Interviewer: The target is the dinitrogenase iron-molybdenum cofactor biosynthesis domain-containing protein from a Thermoprotei archaeon.

Target sequence: MGFRGRYGYRGGRGQGAGWGGGPPFMNVNLPSLQPPPQGGIRIAVATMDDKGLSSVIAPRFARAPFMTIIDVVQGKVISVKPISNPFSQVPRGAGSGLGQWLLSIGTSVVIGPHVGPNLGMILQQAGVRIELVPPGTPVIYALRKLGIMV

Starting minibinder: DEEEEDEIFEEFLRLLQEAFKRFRREVEEGGNPHEVYRREYRELRRVLRQAGMANHEDGQAFMRIFRLIFQRQIERFRRRREEEEEDEEDQ

The predicted pose of the binder on its target:
């Protein structure tokens, strides 16, 4: 049962409702970021607000209100950028869309609650480290658990 | 989370996994990672075209995710080889 089997038998002509007739789940405006610094790591944290290190871990990963992007060099935080998560309210594909974005900005580690299967598969295949942390945990505490000086 | 909301994307992930298994095997057998990647990318594009997804925004996103994942895998392979060469030089 290959990819062709799910798509090709519905007329095959690109007139299917889910292919060109409805809103695509991967077509959201994504902030671009400078690459992580040389020798550093980029950590994406699923957070409840835009308070940076003072925020807490959100109860959902792919639909968290914010992704707080943290760059670390030699174990020290050098940048904290809270970004409103454009996938929090998409009708479908939040995990896949967020996964694509996190890879595109050079993410090496994610911190958040349980991940769904689509996001998890993308991150795992890309070699992104997934750190699961209970919702409500302060971001600072999660970073210190990884040995990062704040 | 999007559990069970996107069976189309689940099929893409299966194709990705199979492509990655072939990539790993061939590279471990001495294949050129960039050449193997280009062949797998071309095959995925062909499959998407046959499914009518070549111009669909989701199909284009699948190709972008595929490229992003394989770029990371190629870089990891390159680093591992450089580390092996450094260790041999230190002996």
């Amino acid at each position: 049962m290959g990819f062709r089997g799910r798509y090709g038998y519905r007329g095959g002509r690109g007139q299917g409702a889910g292919w060109g007739g409805g809103p695509p789940f991967m077509n959201v405006n994504l902030p671009s970021l400078q690459p992580p610094p040389q020798g550093g790591i980029r950590i994406a944290v699923a957070t409840m607000d835009d308070k940076g290190l003072s925020s807490v871990i959100a109860p959902r990963f792919a639909r968290a209100p914010f992704m707080t992007i943290i760059d670390v060099v030699q174990g020290k935080v050098i940048s904290v950028k809270p970004i409103s998560n454009p996938f929090s309210q998409v009708p479908r594909g939040a995990g896949s869309g967020l996964g694509q974005w996190l890879l595109s900005i050079g993410t090496s580690v994610v911190i958040g609650p349980h991940v769904g299967p689509n996001l998890g598969m993308i991150l795992q295949q890309a070699g992104v480290r997934i750190e699961l942390v209970p919702p409500g945990t302060p971001v600072i505490y999660a970073l210190r658990k990884l040995g990062i000086m704040v | 989370d999007e559990e069970e909301e996107d069976e189309i994307f689940e099929e893409f992930l299966r194709l990705l996994q199979e492509a990655f298994k072939r990539f790993r095997r061939e590279v471990e057998e001495g294949g050129n990672p960039h050449e193997v990647y280009r062949r797998e990318y071309r095959e995925l594009r062909r499959v998407l075209r046959q499914a009518g997804m070549a111009n669909h925004e989701d199909g284009q996103a699948f190709m972008r995710i595929f490229r992003l994942i394989f770029q990371r895998q190629i870089e990891r392979f390159r680093r591992r080889r450089e580390e092996e060469e450094e260790d041999e030089e230190d002996q």

Designer: Every structure and binding outcome here is a prediction from modeling, not a measurement.

Interviewer: Does R72V compromise recognition of the target?

Designer: Yes, predicted recognition is badly compromised. Arg72, in the binder's third helix, hydrogen-bonds to the target backbone at Leu103 and Thr107 and rests against Leu103 and Ala126. With valine, no reliable complex emerges. Its short, nonpolar side chain cannot make those bonds, which probably help anchor the helix.

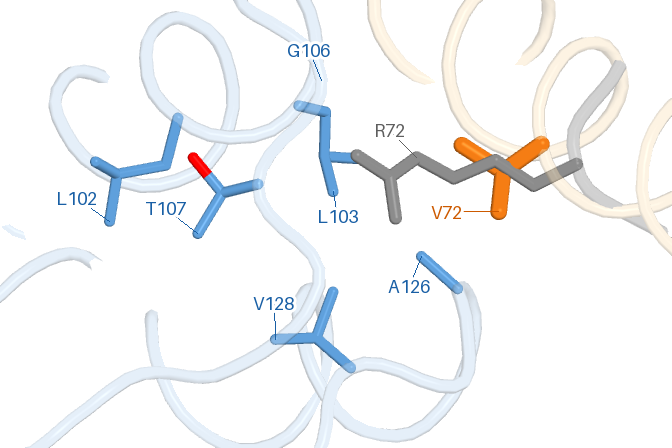
R72V near target Leu103, Thr107 and Ala126, with the old side chain gray, the new one orange and target residues blue. The close-ups each come from a single predicted structure, whose polar contacts are dashed; the description keeps to bonds found in a majority of the models.

Interviewer: Which direction does affinity move with L16K/M53W/A61V?

Designer: Steeply downward, the prediction says. Binder Leu16 grazes target Gln125, the loop residue Met53 lies against target Phe3, Tyr7 and Trp19, and Ala61 meets target Met26. The variant has no dependable placement, so I cannot separate the effect of added charge from that of added bulk.

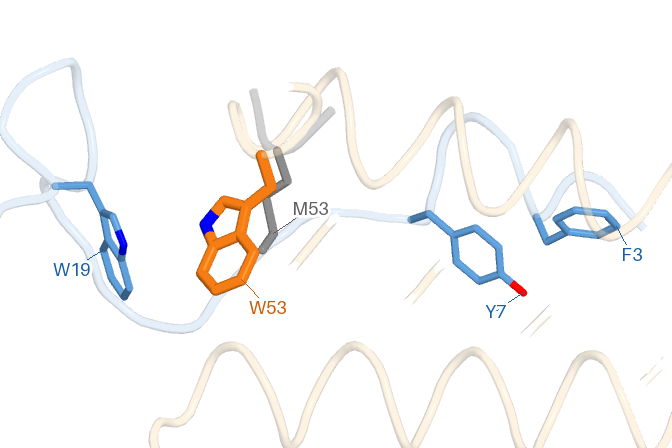
M53W with target Phe3, Tyr7 and Trp19.

Interviewer: Relative to the running best, would L15I/L48M/R72K be expected to raise or lower binding?

Designer: Lower it greatly, most likely. Both binder leucines contact target Phe3 beforehand; afterward, the docking is uncertain. Lysine keeps the charge at position 72 but lacks arginine's broad hydrogen-bonding head. That may matter, though the leucine mutations could also be responsible.

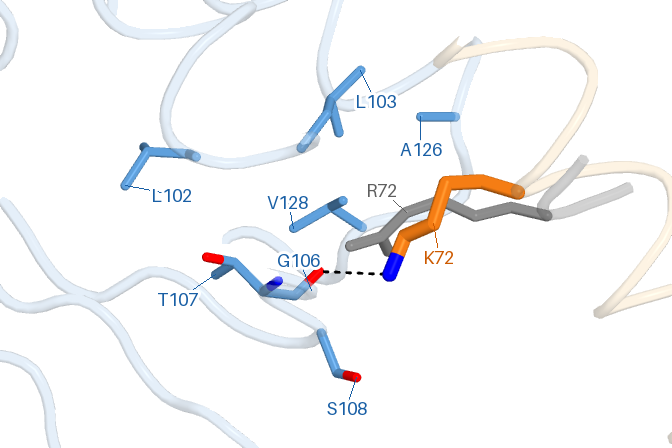
R72K with target Leu103, Thr107 and Ala126.

Interviewer: Is the E3I/E7L/I69A variant a stronger binder?

Designer: No, it is predicted to be far weaker, again without a trustworthy pose. Binder Glu3 touches target Pro117, Glu7 forms a salt bridge with target Arg6, and Ile69 nestles among target Ile122, Gln125 and Ala126. Leucine cannot form that bridge, and alanine offers much less nonpolar surface; either could hurt.

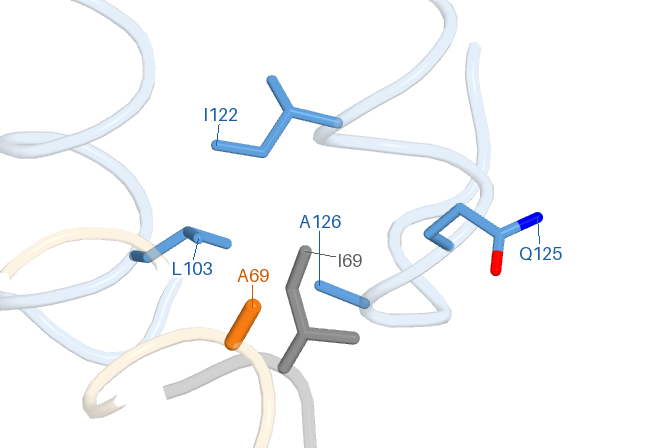
I69A with target Ile122, Gln125 and Ala126.

Interviewer: How would E3D/L16I/L48Y change the interaction?

Designer: It would weaken it, in the model. Binder Asp3 adds hydrogen bonds to target Gly95, Gly116 and Asn118. However, Ile16 loses leucine's faint touch on target Gln125, Tyr48 only skims target Phe3, and binder Gln17 leaves target Met121. The lost packing may outweigh the new bonds.

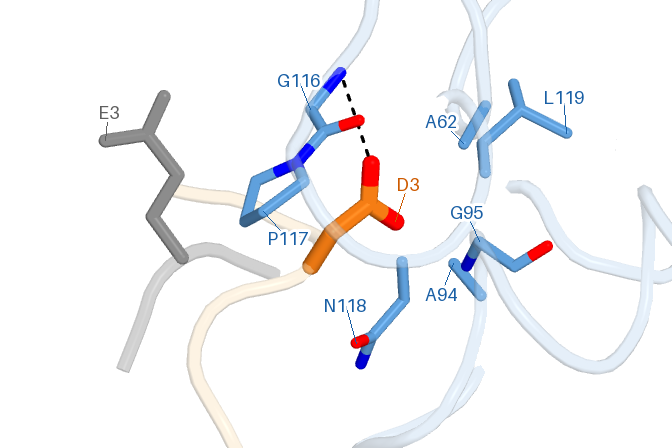
E3D with target Gly95, Gly116, Pro117 and Asn118.

Interviewer: Does I8V compromise recognition?

Designer: No, predicted recognition is essentially unaffected. At this position in the binder's first helix, both branched side chains lean on target Tyr7, so isoleucine's extra carbon seems dispensable. The starting design remains the running best.

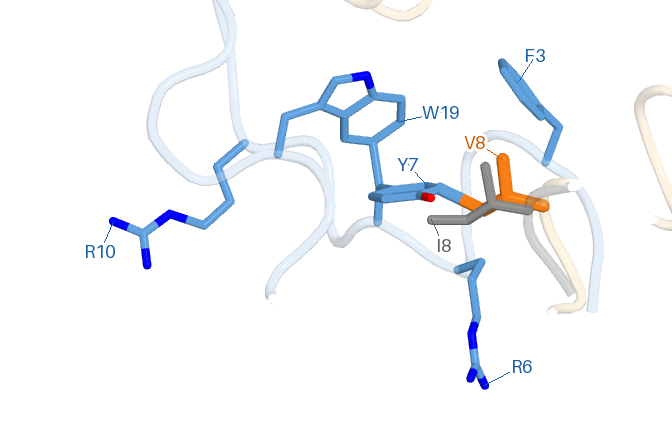
I8V with target Tyr7 and nearby Phe3 and Trp19.

Interviewer: Which way does affinity move with F9S?

Designer: Downward, as computed. Phe9, in the binder's first helix, lies against target Phe25, Ser96, Asn118 and Ile122. Serine keeps no lasting contact, presumably because it is too short. The binder shifts, and its Asp6 loses a salt bridge with target Arg92.

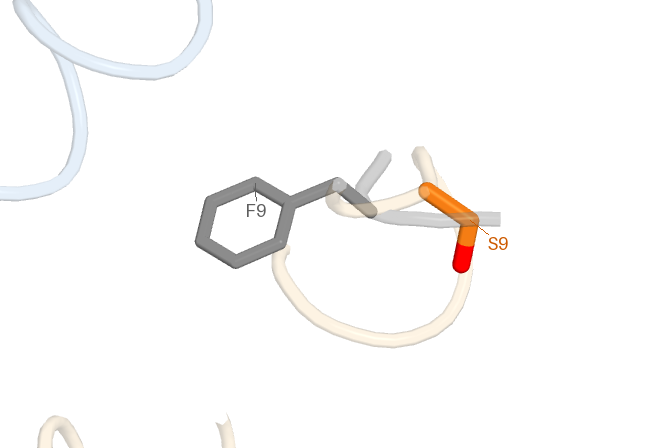
F9S, with the old binder laid onto the new pose and no target residue close enough to draw.

Interviewer: Would M53L/F62M/R72I be expected to raise or lower binding?

Designer: Lower it, most likely. Binder Leu53 keeps target Phe3 and Tyr7 but loses Trp19, while Met62 keeps target Phe3 but loses Phe25. Ile72 still touches target Leu103 and Ala126, without arginine's backbone bonds. Each mutation gives something up, so none can be singled out.

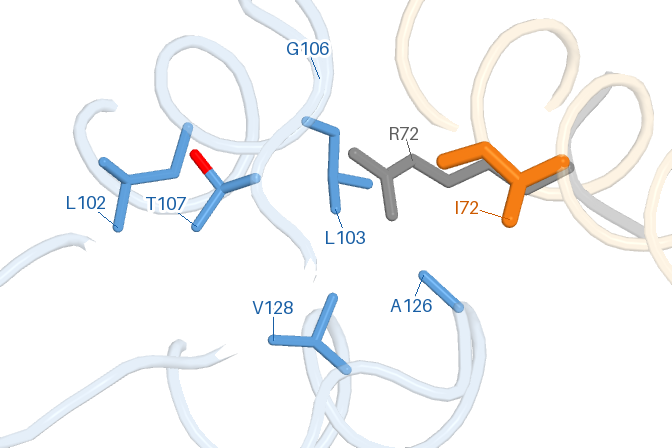
R72I with target Leu103, Thr107 and Ala126.

Interviewer: Is the E11D/L48I/I65L variant a stronger binder?

Designer: No, the model makes it weaker. Binder Asp11 trades glutamate's hydrogen bond to the backbone of target Phe3 for a salt bridge with Arg6. Ile48 hardly reaches target Phe3, while Leu65 keeps target Gln100 and adds Ile122. The pose moves, and binder Phe9 leaves target Asn118 and Ile122. Even conservative mutations can apparently disturb contacts elsewhere.

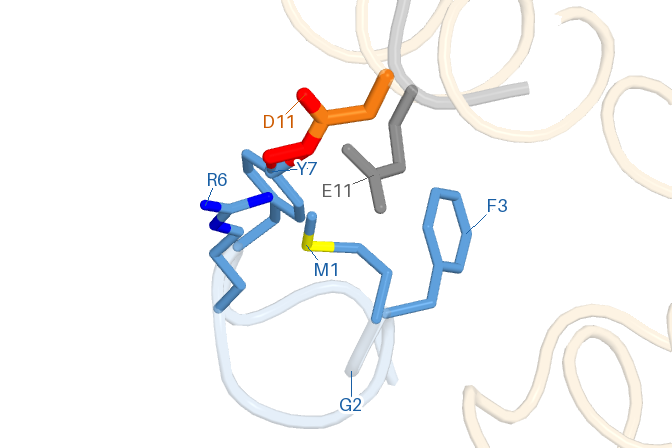
E11D with target Gly2, Phe3 and Arg6.

Interviewer: How would E3D/E4P/A61M change the interaction?

Designer: It is predicted to strengthen it, making this the running best. Asp3, in the binder's opening loop, swaps contact with target Pro117 for a salt bridge to Arg63 and hydrogen bonds to the Gly93 and Ala94 backbone. Position 4 stays clear of the target. In the third helix, Met61 reaches target Phe25 as well as Met26, a plausible fit for a flexible, nonpolar chain. The credit is unresolved, and E3D also appears in an earlier variant predicted to be weaker.

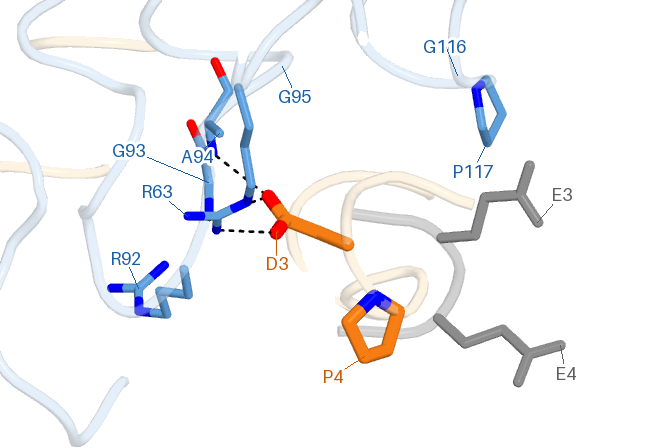
E3D/E4P with target Arg63, Gly93, Ala94 and Pro117.

Interviewer: Does Q17R/H56Y/R72I compromise recognition?

Designer: Yes, severely, by the prediction. Binder Arg17 keeps target Met121 and adds Gln125, while Tyr56 loses histidine's glancing contact with target Trp19. Ile72 retains only target Ala126. The missing arginine bonds are my main suspect, given R72V, but this variant does not isolate them.

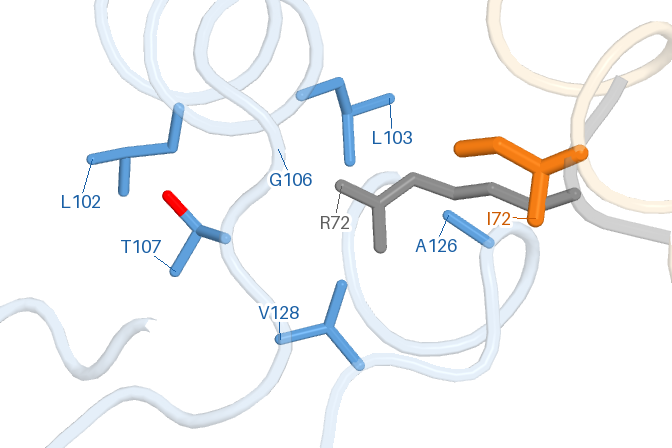
R72I beside target Leu103, Thr107 and Ala126.

Interviewer: Which direction does affinity move with E11A/F12W/R72L?

Designer: Predicted affinity moves sharply downward. Binder Ala11 touches target Tyr7 in place of glutamate's bond to Phe3. Trp12 meets target Tyr7 and Trp19, where phenylalanine only brushes Phe3. Leu72 keeps just target Ala126, and the binder shifts. The new aromatic contacts apparently cannot offset the lost hydrogen bonds and packing.

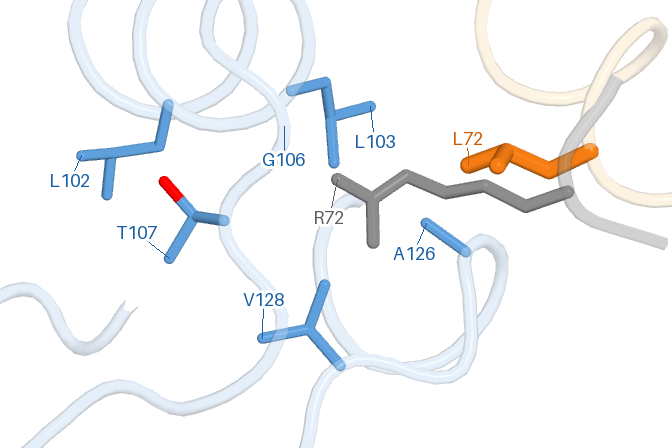
R72L with target Leu103, Thr107 and Ala126.

Interviewer: Against the running best, would A51L/G52W/M61Y be expected to raise or lower binding?

Designer: Lower it considerably, most likely. Binder Leu51 keeps alanine's partners, target Phe3 and Tyr7, and Trp52 loses glycine's slight contact with target Trp19. Tyr61 keeps target Phe25 and Met26 and adds a hydrogen bond to Ser96. The pose shifts, breaking binder Glu7's salt bridge with target Arg6. These contacts hardly explain so large a drop; replacing a loop glycine might strain the binder.

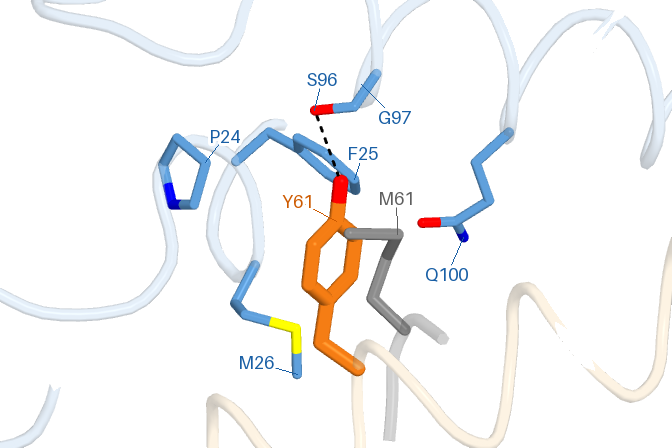
M61Y with target Phe25, Met26 and Ser96.

Interviewer: Is the F9E variant a stronger binder?

Designer: Yes, it is predicted to be stronger, and it becomes the running best. Binder Phe9 rests on target Ser96, Asn118 and Ile122. Glutamate gives up Ile122 but hydrogen-bonds to the other two. As the pose adjusts, binder Leu13 picks up target Ile122, and Leu16 picks up target Met121. Since serine fares worse than phenylalanine, I infer that this site rewards polarity only when the side chain can reach its partners.

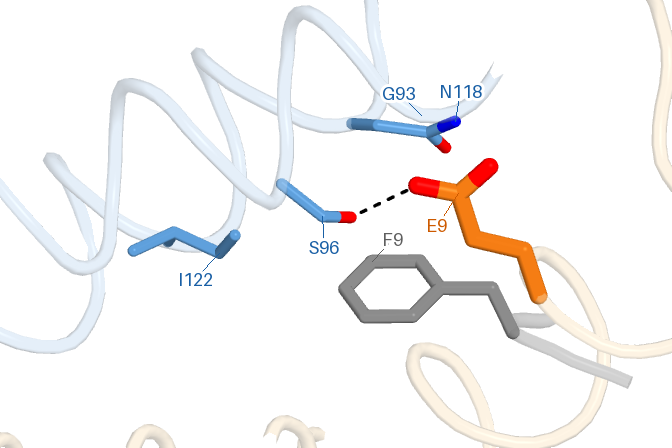
F9E with target Ser96, Asn118 and Ile122.

Interviewer: How would E5S/V47Y/E57P change the interaction?

Designer: It would strengthen it, in the model, so these mutations carry forward too. Binder Ser5 brushes target Arg92, where glutamate has no stable contact, and Tyr47 gives up valine's contact with target Phe3. Position 57 moves from target Pro24 to Met26. Proline often suits the beginning of a helix and may steady the third one here. The binder shifts, and its Ile8 and Glu11 also leave target Phe3, so the contacts alone do not explain the gain.

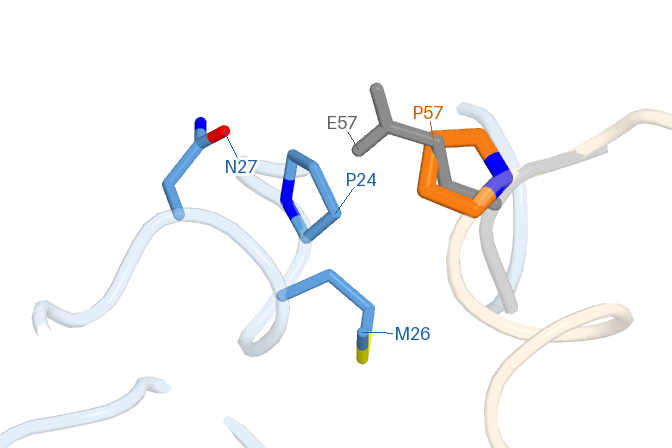
E57P with target Pro24, Met26 and Asn27.

Interviewer: Does L68F compromise recognition?

Designer: No, computed recognition is about the same, and the running best keeps leucine. In the binder's third helix, Phe68 retains target Leu103 and Ser104 and adds Gln100, but binder Arg72 loses its bond to the target's Leu103 backbone. The two effects may cancel.

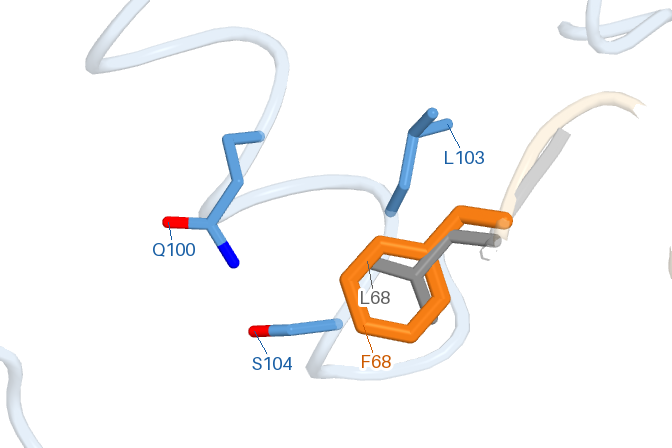
L68F with target Gln100, Leu103 and Ser104.

Interviewer: Which way does affinity move with Q17D/R64W/L68S?

Designer: Downward, according to the prediction. Binder Asp17 keeps target Met121 and adds a hydrogen bond to Gln125. Trp64 spreads across target Pro23, Pro24, Gln100, Leu103 and Ser104, whereas arginine only skims Met26 and Gln100. But Ser68 scarcely reaches target Leu103, the pose shifts, and binder Arg72 loses its bond to target Thr107. Those losses may outweigh tryptophan's broad contact.

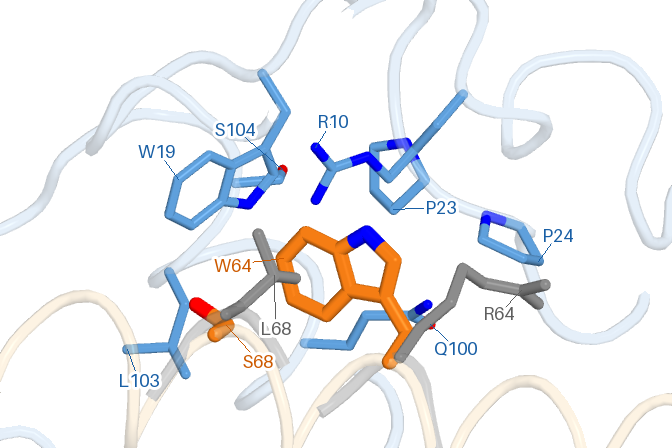
R64W/L68S, with the old binder laid onto the new pose, near target Pro24, Gln100, Leu103 and Ser104.

Interviewer: Which design is best overall?

Designer: The one carrying E3D/E4P/E5S/F9E/V47Y/E57P/A61M. It is predicted to bind far better than the starting design, with a confidently modeled interface.

Final sequence: DEDPSDEIEEEFLRLLQEAFKRFRREVEEGGNPHEVYRREYRELRRYLRQAGMANHPDGQMFMRIFRLIFQRQIERFRRRREEEEEDEEDQ

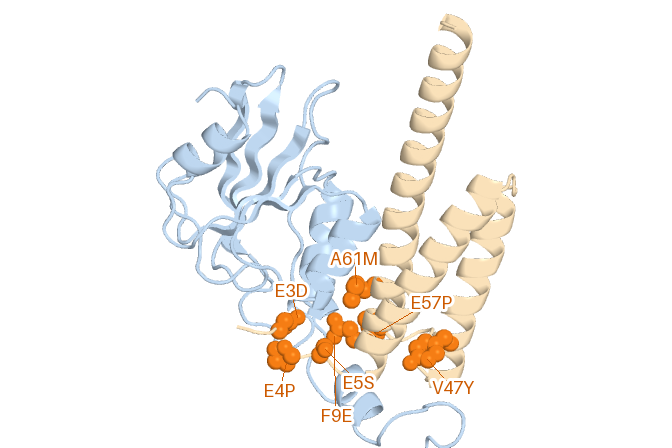
The whole final complex, with the target pale blue, the binder pale orange and side chains that differ from the start as orange spheres.

Interviewer: What does this target want from a binder?

Designer: The predictions favor an interface carried mainly by the binder's first and third helices, with polar side chains long enough to reach specific partners. Arg72 bonds to the target backbone at Leu103 and Thr107, and Glu9 bonds to target Ser96 and Asn118. Each is supported by a single mutation at its position. Binder Gln73 adds a bond to the backbone of target Gln125.

Around these, the models favor nonpolar packing, though few positions are tested alone. Binder Ile8, Met53, Pro57, Met61 and Phe62 together cover target Trp19, Phe25 and Met26. Binder Leu13, Leu16, Ile65 and Ile69 cover target Met121 and Ile122, and Leu68 sits against target Leu103 and Ser104. Valine at binder position 8 and phenylalanine at 68 appear tolerated, while contact with target Phe3 seems dispensable.

The predictions argue against replacing binder Arg72, since every variant that does so fares worse, and against shrinking position 9 to serine. More tentatively, they disfavor small residues at 68 and 69, and bulky ones in the loop at 52 and 53. New contacts are a poor guide when they come at the cost of existing anchors.